The target is a cation transporter from Peptostreptococcaceae, possibly a single domain of it.

Target sequence: MGACSISKKEIILGGLNCAHCAEVINEKVSKLEEIEYCNLNFINKKLTLEIACDSNIDEDLVIKKVIKMINDIEPGLDIKVLRDEKIKNKEVEITLGGLNCAHC

Starting minibinder sequence: SMPDFFVFLLEKVAADPDPDTFRDDLKEVKDKIKDPEDKKKLKRKLLNQFENYPDVQAVVEEELGS

Here is the predicted structure of the unmutated complex.
């Protein structure tokens, strides 16, 4: 099996309330060799990852490593890994009061 | 510095989610940014951060437009 596609993962960081911590998480996770794209949206509490397409990479182990890194930086978060088959981020994104969310 | 300004704006709007307050805070921040490349970086980061909030994106475009 030679053909593979980049795996997109979305992780909700429930309770994330430190924007500095969010920037540190984003920076450190983006430096992992297995991660080709990393964006942590502090407002939406959503971490979007694209994991490199490589038969030697176990995606579950990468996710566990990322979760450990997040917990080391801001412990106590309610971390939920979303399924990668469809976009559900608009239903799990938290609308801040006073801001107009186009998808709410 | 630009990273500090970004963190400041995010923490401020999370604590007080009011678009008018955000615009005022952004005006103060933009006046402190001397480097045009830092303004472009801030604009890009804010547009990405508020991807689902078109009213906030409009404020960012208006205040940090070229």
């Amino acid at each position: 099996m030679g053909a593979c596609s980049i795996s997109k993962k979305e992780i909700i960081l429930g309770g994330l309330n430190c924007a500095h911590c969010a920037e540190v998480i984003n920076e450190k996770v983006s430096k992992l060799e297995e991660i080709e794209y990393c964006n942590l949206n502090f407002i939406n509490k959503k971490l979007t990852l694209e994991i490199a397409c490589d038969s030697n990479i176990d995606e579950d182990l990468v996710i566990k490593k990322v979760i450990k890194m997040i917990n080391d930086i801001e412990p106590g978060l309610d971390i939920k890994v979303l399924r990668d088959e469809k976009i559900k981020n608009k239903e799990v994104e938290i609308t801040l009061g006073g801001l107009n969310c186009a998808h709410c | 510095s630009m990273p500090d300004f970004f963190v400041f704006l995010l923490e401020k709007v999370a604590a007080d989610p009011d678009p008018d307050t955000f615009r005022d805070d952004l005006k103060e921040v933009k006046d402190k940014i001397k480097d045009p490349e830092d303004k472009k970086k801030l604009k890009r980061k804010l547009l990405n951060q508020f991807e689902n909030y078109p009213d906030v994106q409009a404020v960012v475009e208006e205040e940090l437009g070229s």

All structures and binding effects here are computed estimates, untested by experiment.

## Pro3Lys and Asn52Asp

Which binds more tightly, the starting binder or its Pro3Lys/Asn52Asp variant? The variant is predicted to, and becomes the incumbent. In helix 1, Lys3 forms a salt bridge with target Glu27, where proline had no steady contact. In a loop, Asp52 trades contacts with target Ala102 and His103 for a hydrogen bond to target Asn44. Either swap could be responsible.

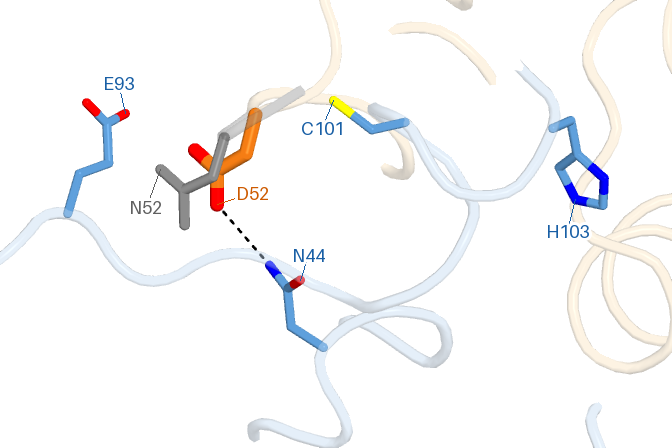
Asn52Asp near target Asn44, Glu93, Cys101 and His103, with the old side chain gray, the new one orange and target residues blue. Throughout, dashed lines are the polar contacts of just the one model drawn; some don't hold up in repeat predictions, and the text doesn't count them.

## Phe6Leu

Is Phe6Leu likely to gain or lose affinity? It is predicted to gain, and is kept. Phenylalanine in helix 1 lay against target Glu23, which leucine only grazes, and binder Lys45 loses its salt bridge to that glutamate. These contacts do not explain the improvement.

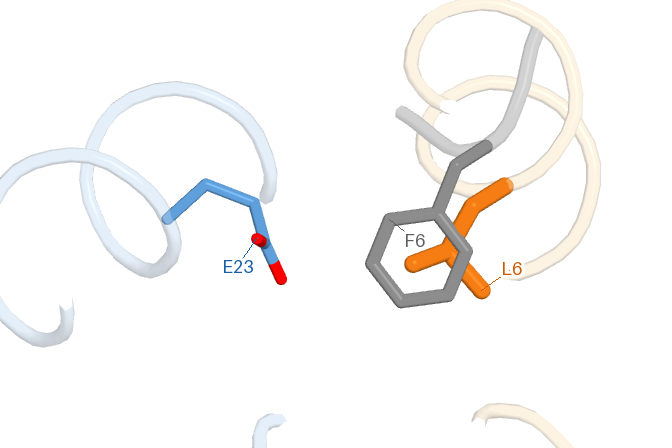
Phe6Leu beside target Glu23.

## Lys45Arg and Gln49Asn

Does Lys45Arg with Gln49Asn raise affinity? No, predicted affinity falls. In helix 3, Arg45 gains bonds to target Glu23, Asn39 and Leu40. But Gln49 hydrogen-bonded to the target backbone at Leu40, Asn41, Phe42 and Ile43, and the shorter asparagine keeps only the middle two.

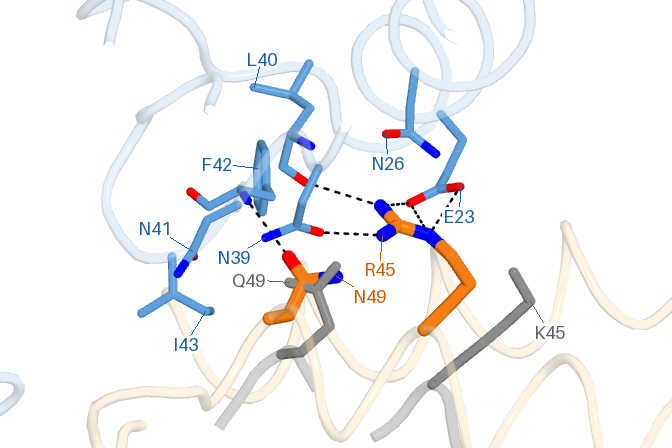
Gln49Asn and Lys45Arg with target Glu23, Asn26 and Asn39 through Ile43.

## Lys45Arg and Glu51Asp

Does the Lys45Arg/Glu51Asp variant bind less or more avidly than the incumbent? Far less avidly, in the model. Arg45 pairs with target Glu23, while the loop's Asp51 skims target Asn41 and no longer reaches Asn44. The binder shifts, losing hydrogen bonds to target Ala19 and Asn39, so one new salt bridge seems poor compensation.

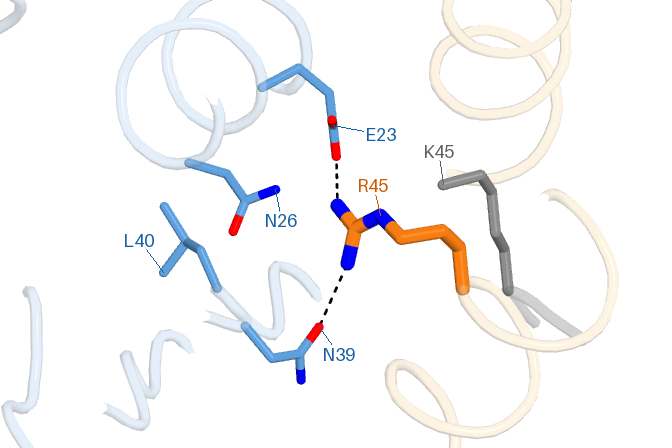
Lys45Arg with target Glu23, Asn26, Asn39 and Leu40.

## Gln49Asn

Which holds the target more tightly, Gln49Asn alone or the incumbent? The prediction favors the incumbent. The bonds to target Leu40 and Ile43 disappear again, and the binder moves. Glutamine's extra carbon probably helps its amide reach the target backbone in this setting.

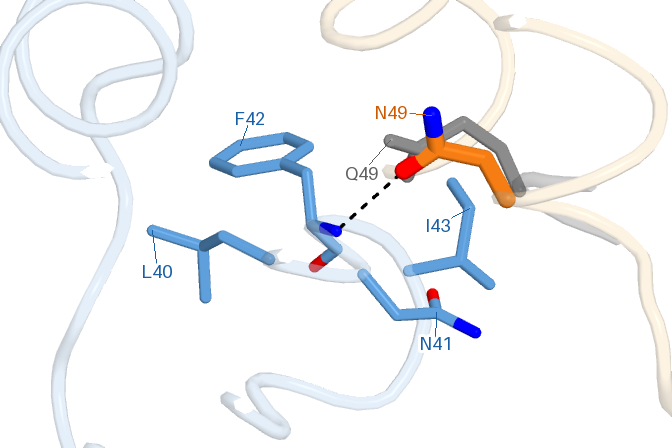
Gln49Asn with target Leu40 through Ile43.

## Glu11Tyr and Gln49Asn

Should Glu11Tyr with Gln49Asn gain or lose affinity? A large loss is predicted. In helix 1, Tyr11 preserves glutamate's hydrogen bond to the target's Ala19 backbone but leans on Cys18 instead of Phe42. Asn49 again makes fewer bonds, and the shifted binder's Leu10 leaves target Ile43.

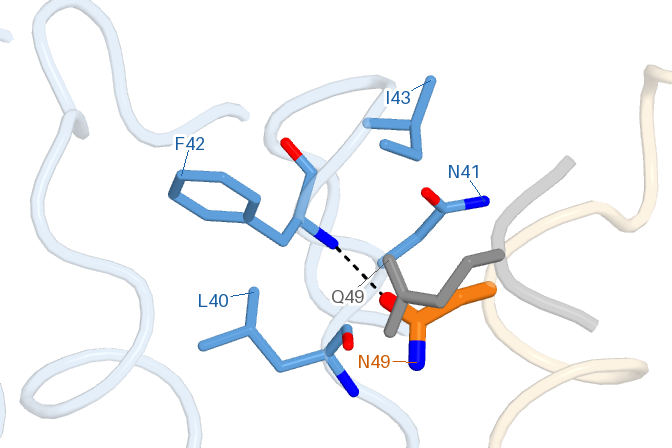
Gln49Asn beside target Leu40 through Ile43.

## Glu11Tyr, Gln49Asn and Phe50Leu

Does combining Glu11Tyr, Gln49Asn and Phe50Leu improve affinity? Yes, by prediction, and all three carry forward. The loop's Phe50 rested on target Ile43, whereas leucine has no steady contact. The binder repositions, with Tyr11 against target Ala19 and Phe42.

Only Phe50Leu separates this variant from the previous one. Removing the ring perhaps lets the other two swaps settle, so a residue can matter without touching the target.

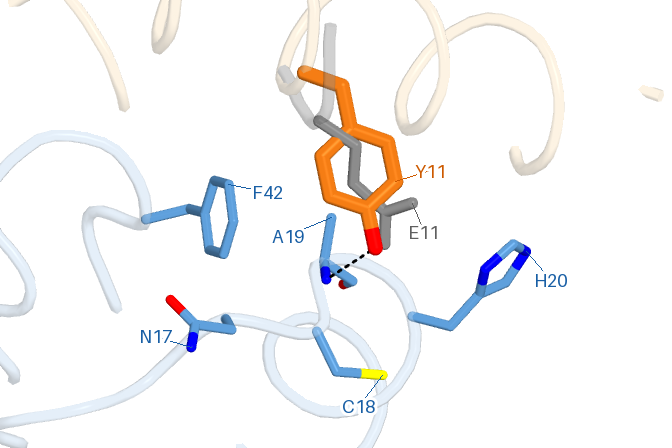
Glu11Tyr with target Asn17 through His20 and Phe42.

## Tyr11Met, Glu51Arg and Asp52Val

Is binding more or less avid with Tyr11Met, Glu51Arg and Asp52Val? It is predicted to be much less avid. Met11 and Val52 add packing but cannot keep the hydrogen bonds to target Ala19 and Asn44. Arg51 gives up glutamate's bond to target Asn44 and salt bridge to target Lys46, whose charge it now shares. The polar losses plausibly outweigh the packing.

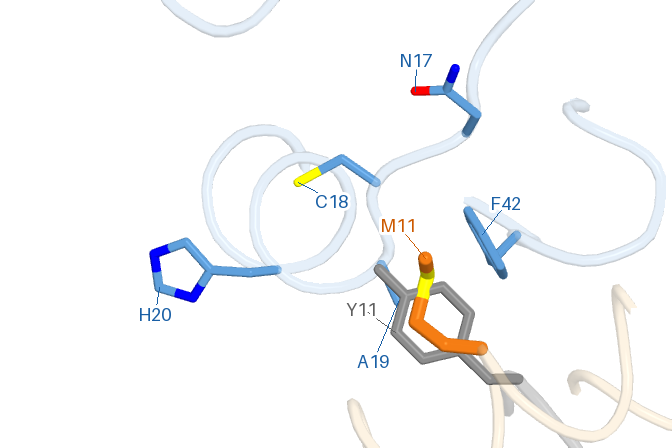
Tyr11Met with target Asn17 through His20 and Phe42.

## Lys45Asn and Asn49Leu

Which binds more tightly, Lys45Asn/Asn49Leu or the incumbent? The incumbent, by a wide predicted margin. The variant cannot be placed reliably on the target. It removes both the charge that paired with target Glu23 and the amide that bonded to the target's Phe42 backbone.

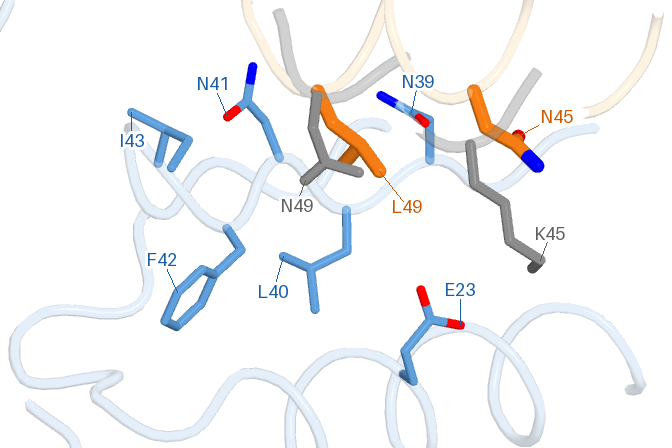
Asn49Leu and Lys45Asn with target Glu23 and Asn39 through Ile43.

## Val13Asp

Would Val13Asp gain or lose affinity? It is expected to lose heavily, with no dependable bound arrangement. Valine in helix 1 sits against target Ile43, a greasy neighbor that probably cannot repay the cost of stripping water from aspartate.

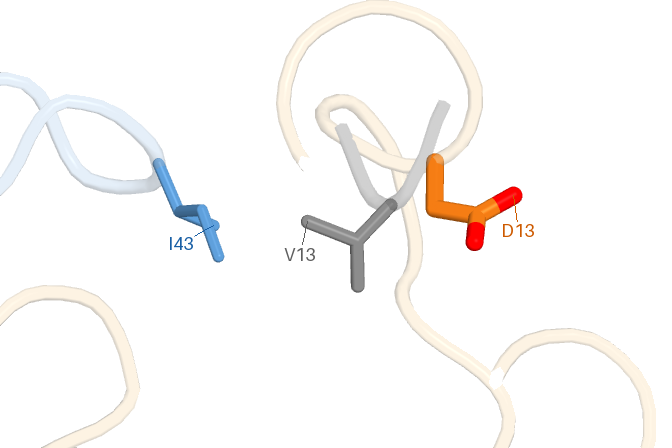
Val13Asp beside target Ile43.

## Lys45Phe and Glu51Ala

Is Lys45Phe with Glu51Ala a gain in affinity? No, a steep drop is predicted, and the binding position becomes uncertain. Neither new side chain can replace the original salt bridges, to target Glu23 and Lys46 respectively. Their separate costs are unknown.

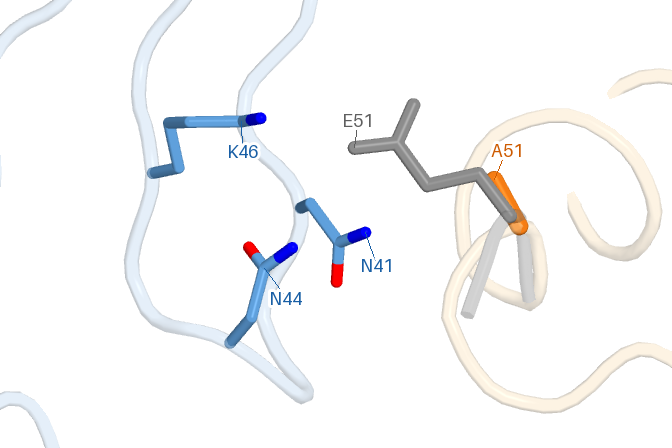
Glu51Ala, laid onto the earlier design's pose, with target Asn41, Asn44 and Lys46.

## Leu10Ser

Does Leu10Ser bind less or more avidly? Far less avidly, the model suggests. Leucine in helix 1 nestles against target Phe42, which small, polar serine hardly reaches. The binder shifts and its Tyr11 lets go of target Ala19, suggesting that leucine steadies neighboring contacts.

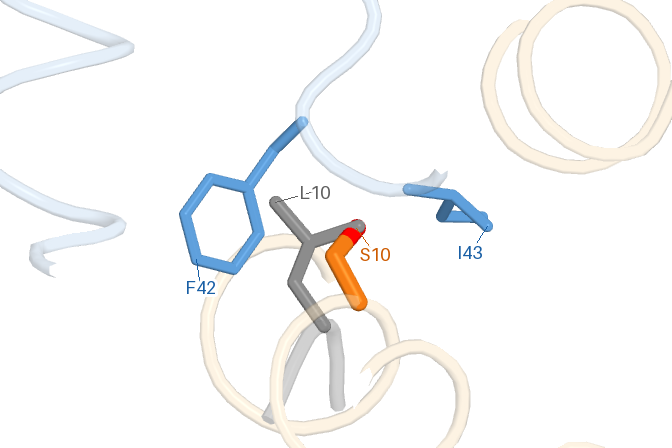
Leu10Ser with target Phe42 and Ile43.

## Leu10Ala

Between Leu10Ala and the incumbent, which binds more tightly? The incumbent is strongly favored in the prediction, and the variant finds no convincing placement. Alanine is nonpolar and suits a helix, so the likely problem is too little bulk against target Phe42.

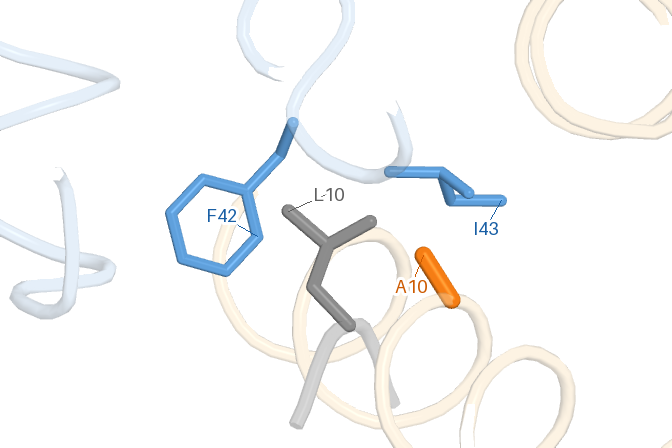
Leu10Ala with target Phe42 and Ile43.

## Asn49Leu

Is Asn49Leu alone likely to gain or lose affinity? A severe loss is predicted, with no trustworthy docking. Leucine resembles asparagine in size, but its side chain cannot hydrogen-bond to the target's Phe42 backbone. Polarity appears to matter here.

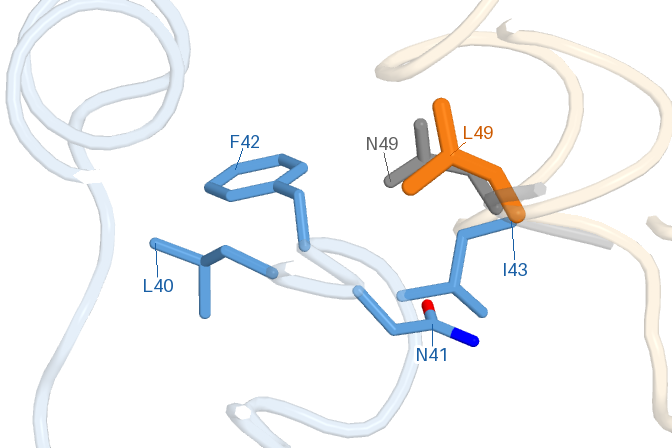
Asn49Leu with target Leu40 through Ile43.

## Lys3Gly and Leu10Val

Does Lys3Gly with Leu10Val increase affinity? No, computed affinity falls sharply, and the complex is poorly defined. Lys3 only brushed target Glu27, though glycine may loosen helix 1. Valine shortens the side chain facing target Phe42, echoing the other swaps there, but blame cannot be divided.

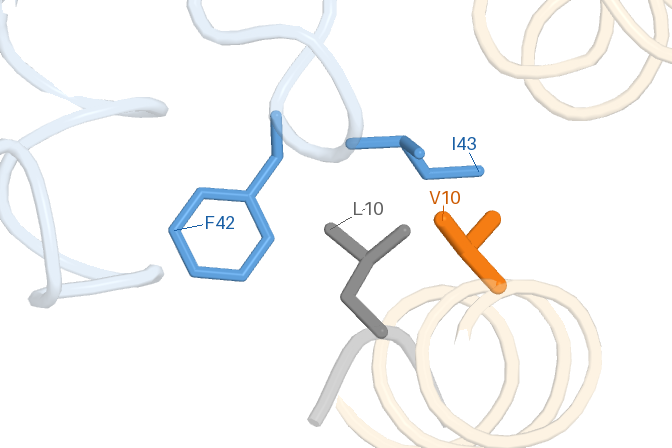
Leu10Val with target Phe42 and Ile43.

## Lys45Arg

Does Lys45Arg alone bind less or more avidly than the incumbent? More avidly, by prediction, and it is kept. Arginine retains the salt bridge to target Glu23 and adds hydrogen bonds to target Asn39 and the Leu40 backbone. Its broad guanidinium group can serve several partners at once, a likely advantage that its earlier companions and settings may have masked.

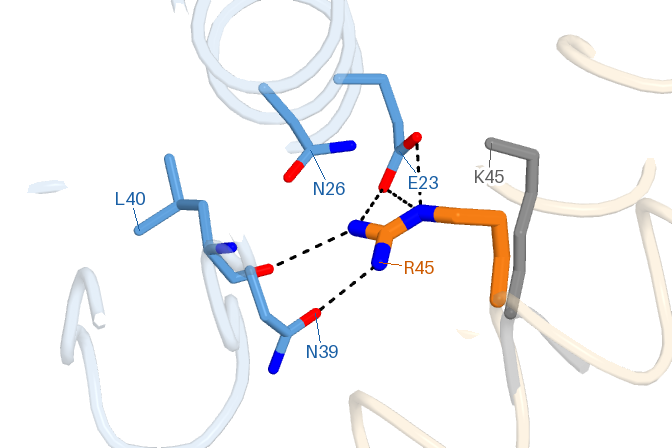
Lys45Arg with target Glu23, Asn26, Asn39 and Leu40.

## Lys3Asn

Which binds more tightly, Lys3Asn or the incumbent? Neither, as their predicted binding is about equal, and the incumbent stays. Asparagine forfeits the salt bridge to target Glu27, so that pairing seems to contribute little here.

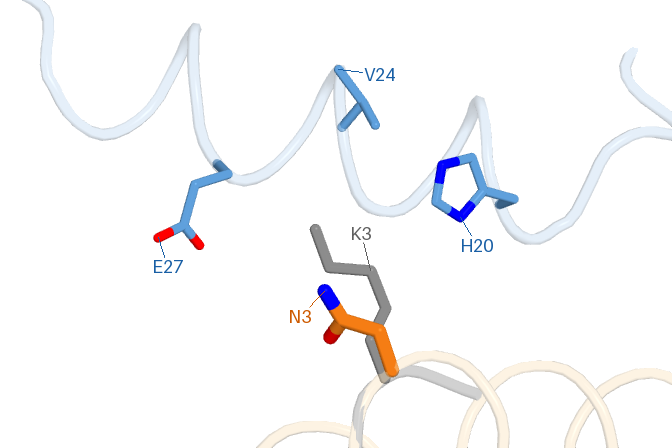
Lys3Asn with target His20, Val24 and Glu27.

## Tyr11Arg and Asn49Ser

Will Tyr11Arg with Asn49Ser gain or lose affinity? The predicted loss is large. Arg11 gives up tyrosine's hydrogen bond and packing at target Ala19 and Phe42. Ser49 keeps the backbone bond to target Asn41 but seems too short to reach Phe42, which binder Leu10 also leaves.

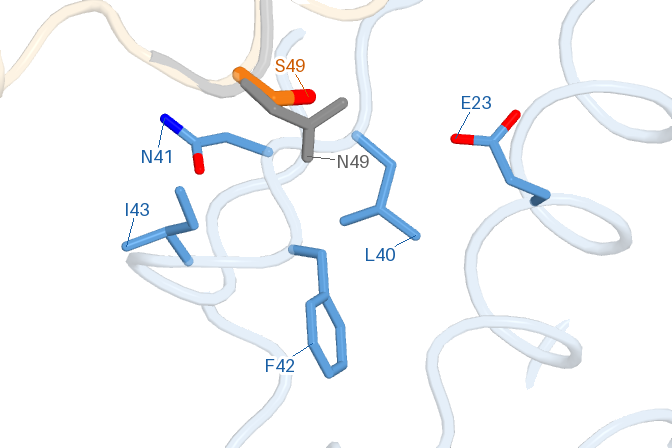
Asn49Ser with target Glu23 and Leu40 through Ile43.

## What the target wants

The best design carries Pro3Lys, Phe6Leu, Glu11Tyr, Lys45Arg, Gln49Asn, Phe50Leu and Asn52Asp. It is predicted to bind far better than the start, with a confidently modeled interface.

Final sequence: SMKDFLVFLLYKVAADPDPDTFRDDLKEVKDKIKDPEDKKKLKRRLLNNLEDYPDVQAVVEEELGS

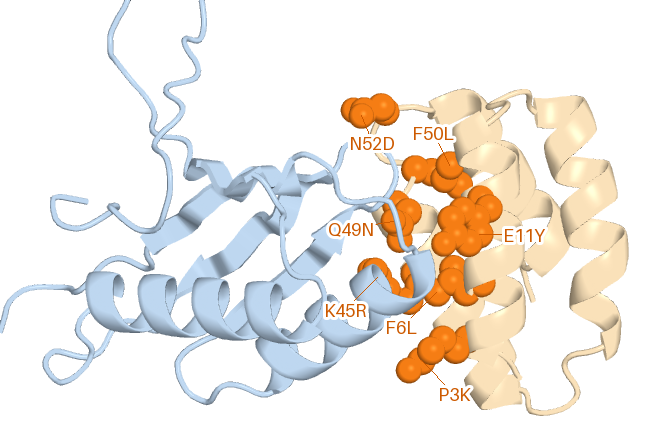
The final complex, with the target pale blue, the binder pale orange and side chains that differ from the start as orange spheres.

The predictions favor a hydrophobic face on binder helix 1: Val7 against target Ala19 and His20, a full-sized Leu10 against target Phe42, and Val13 against target Ile43. Alongside them, Tyr11 both packs and hydrogen-bonds to the target's Ala19 backbone.

On helix 3, they favor polar partners: Arg45 linking target Glu23, Asn39 and Leu40, and an amide at binder position 49 meeting the target backbone. Asn49 and Tyr11 are favored only in company with Leu50. The binder loop's Glu51 and Asp52 add hydrogen bonds to target Asn39 and Asn44, while Lys3 appears replaceable.

In the binder, the models argue against shrinking Leu10, putting an acid at 13 or placing leucine at 49. Less directly, since those swaps came in groups, they also discourage removing the positive charge at 45 or the hydrogen bonds at 11, 51 and 52.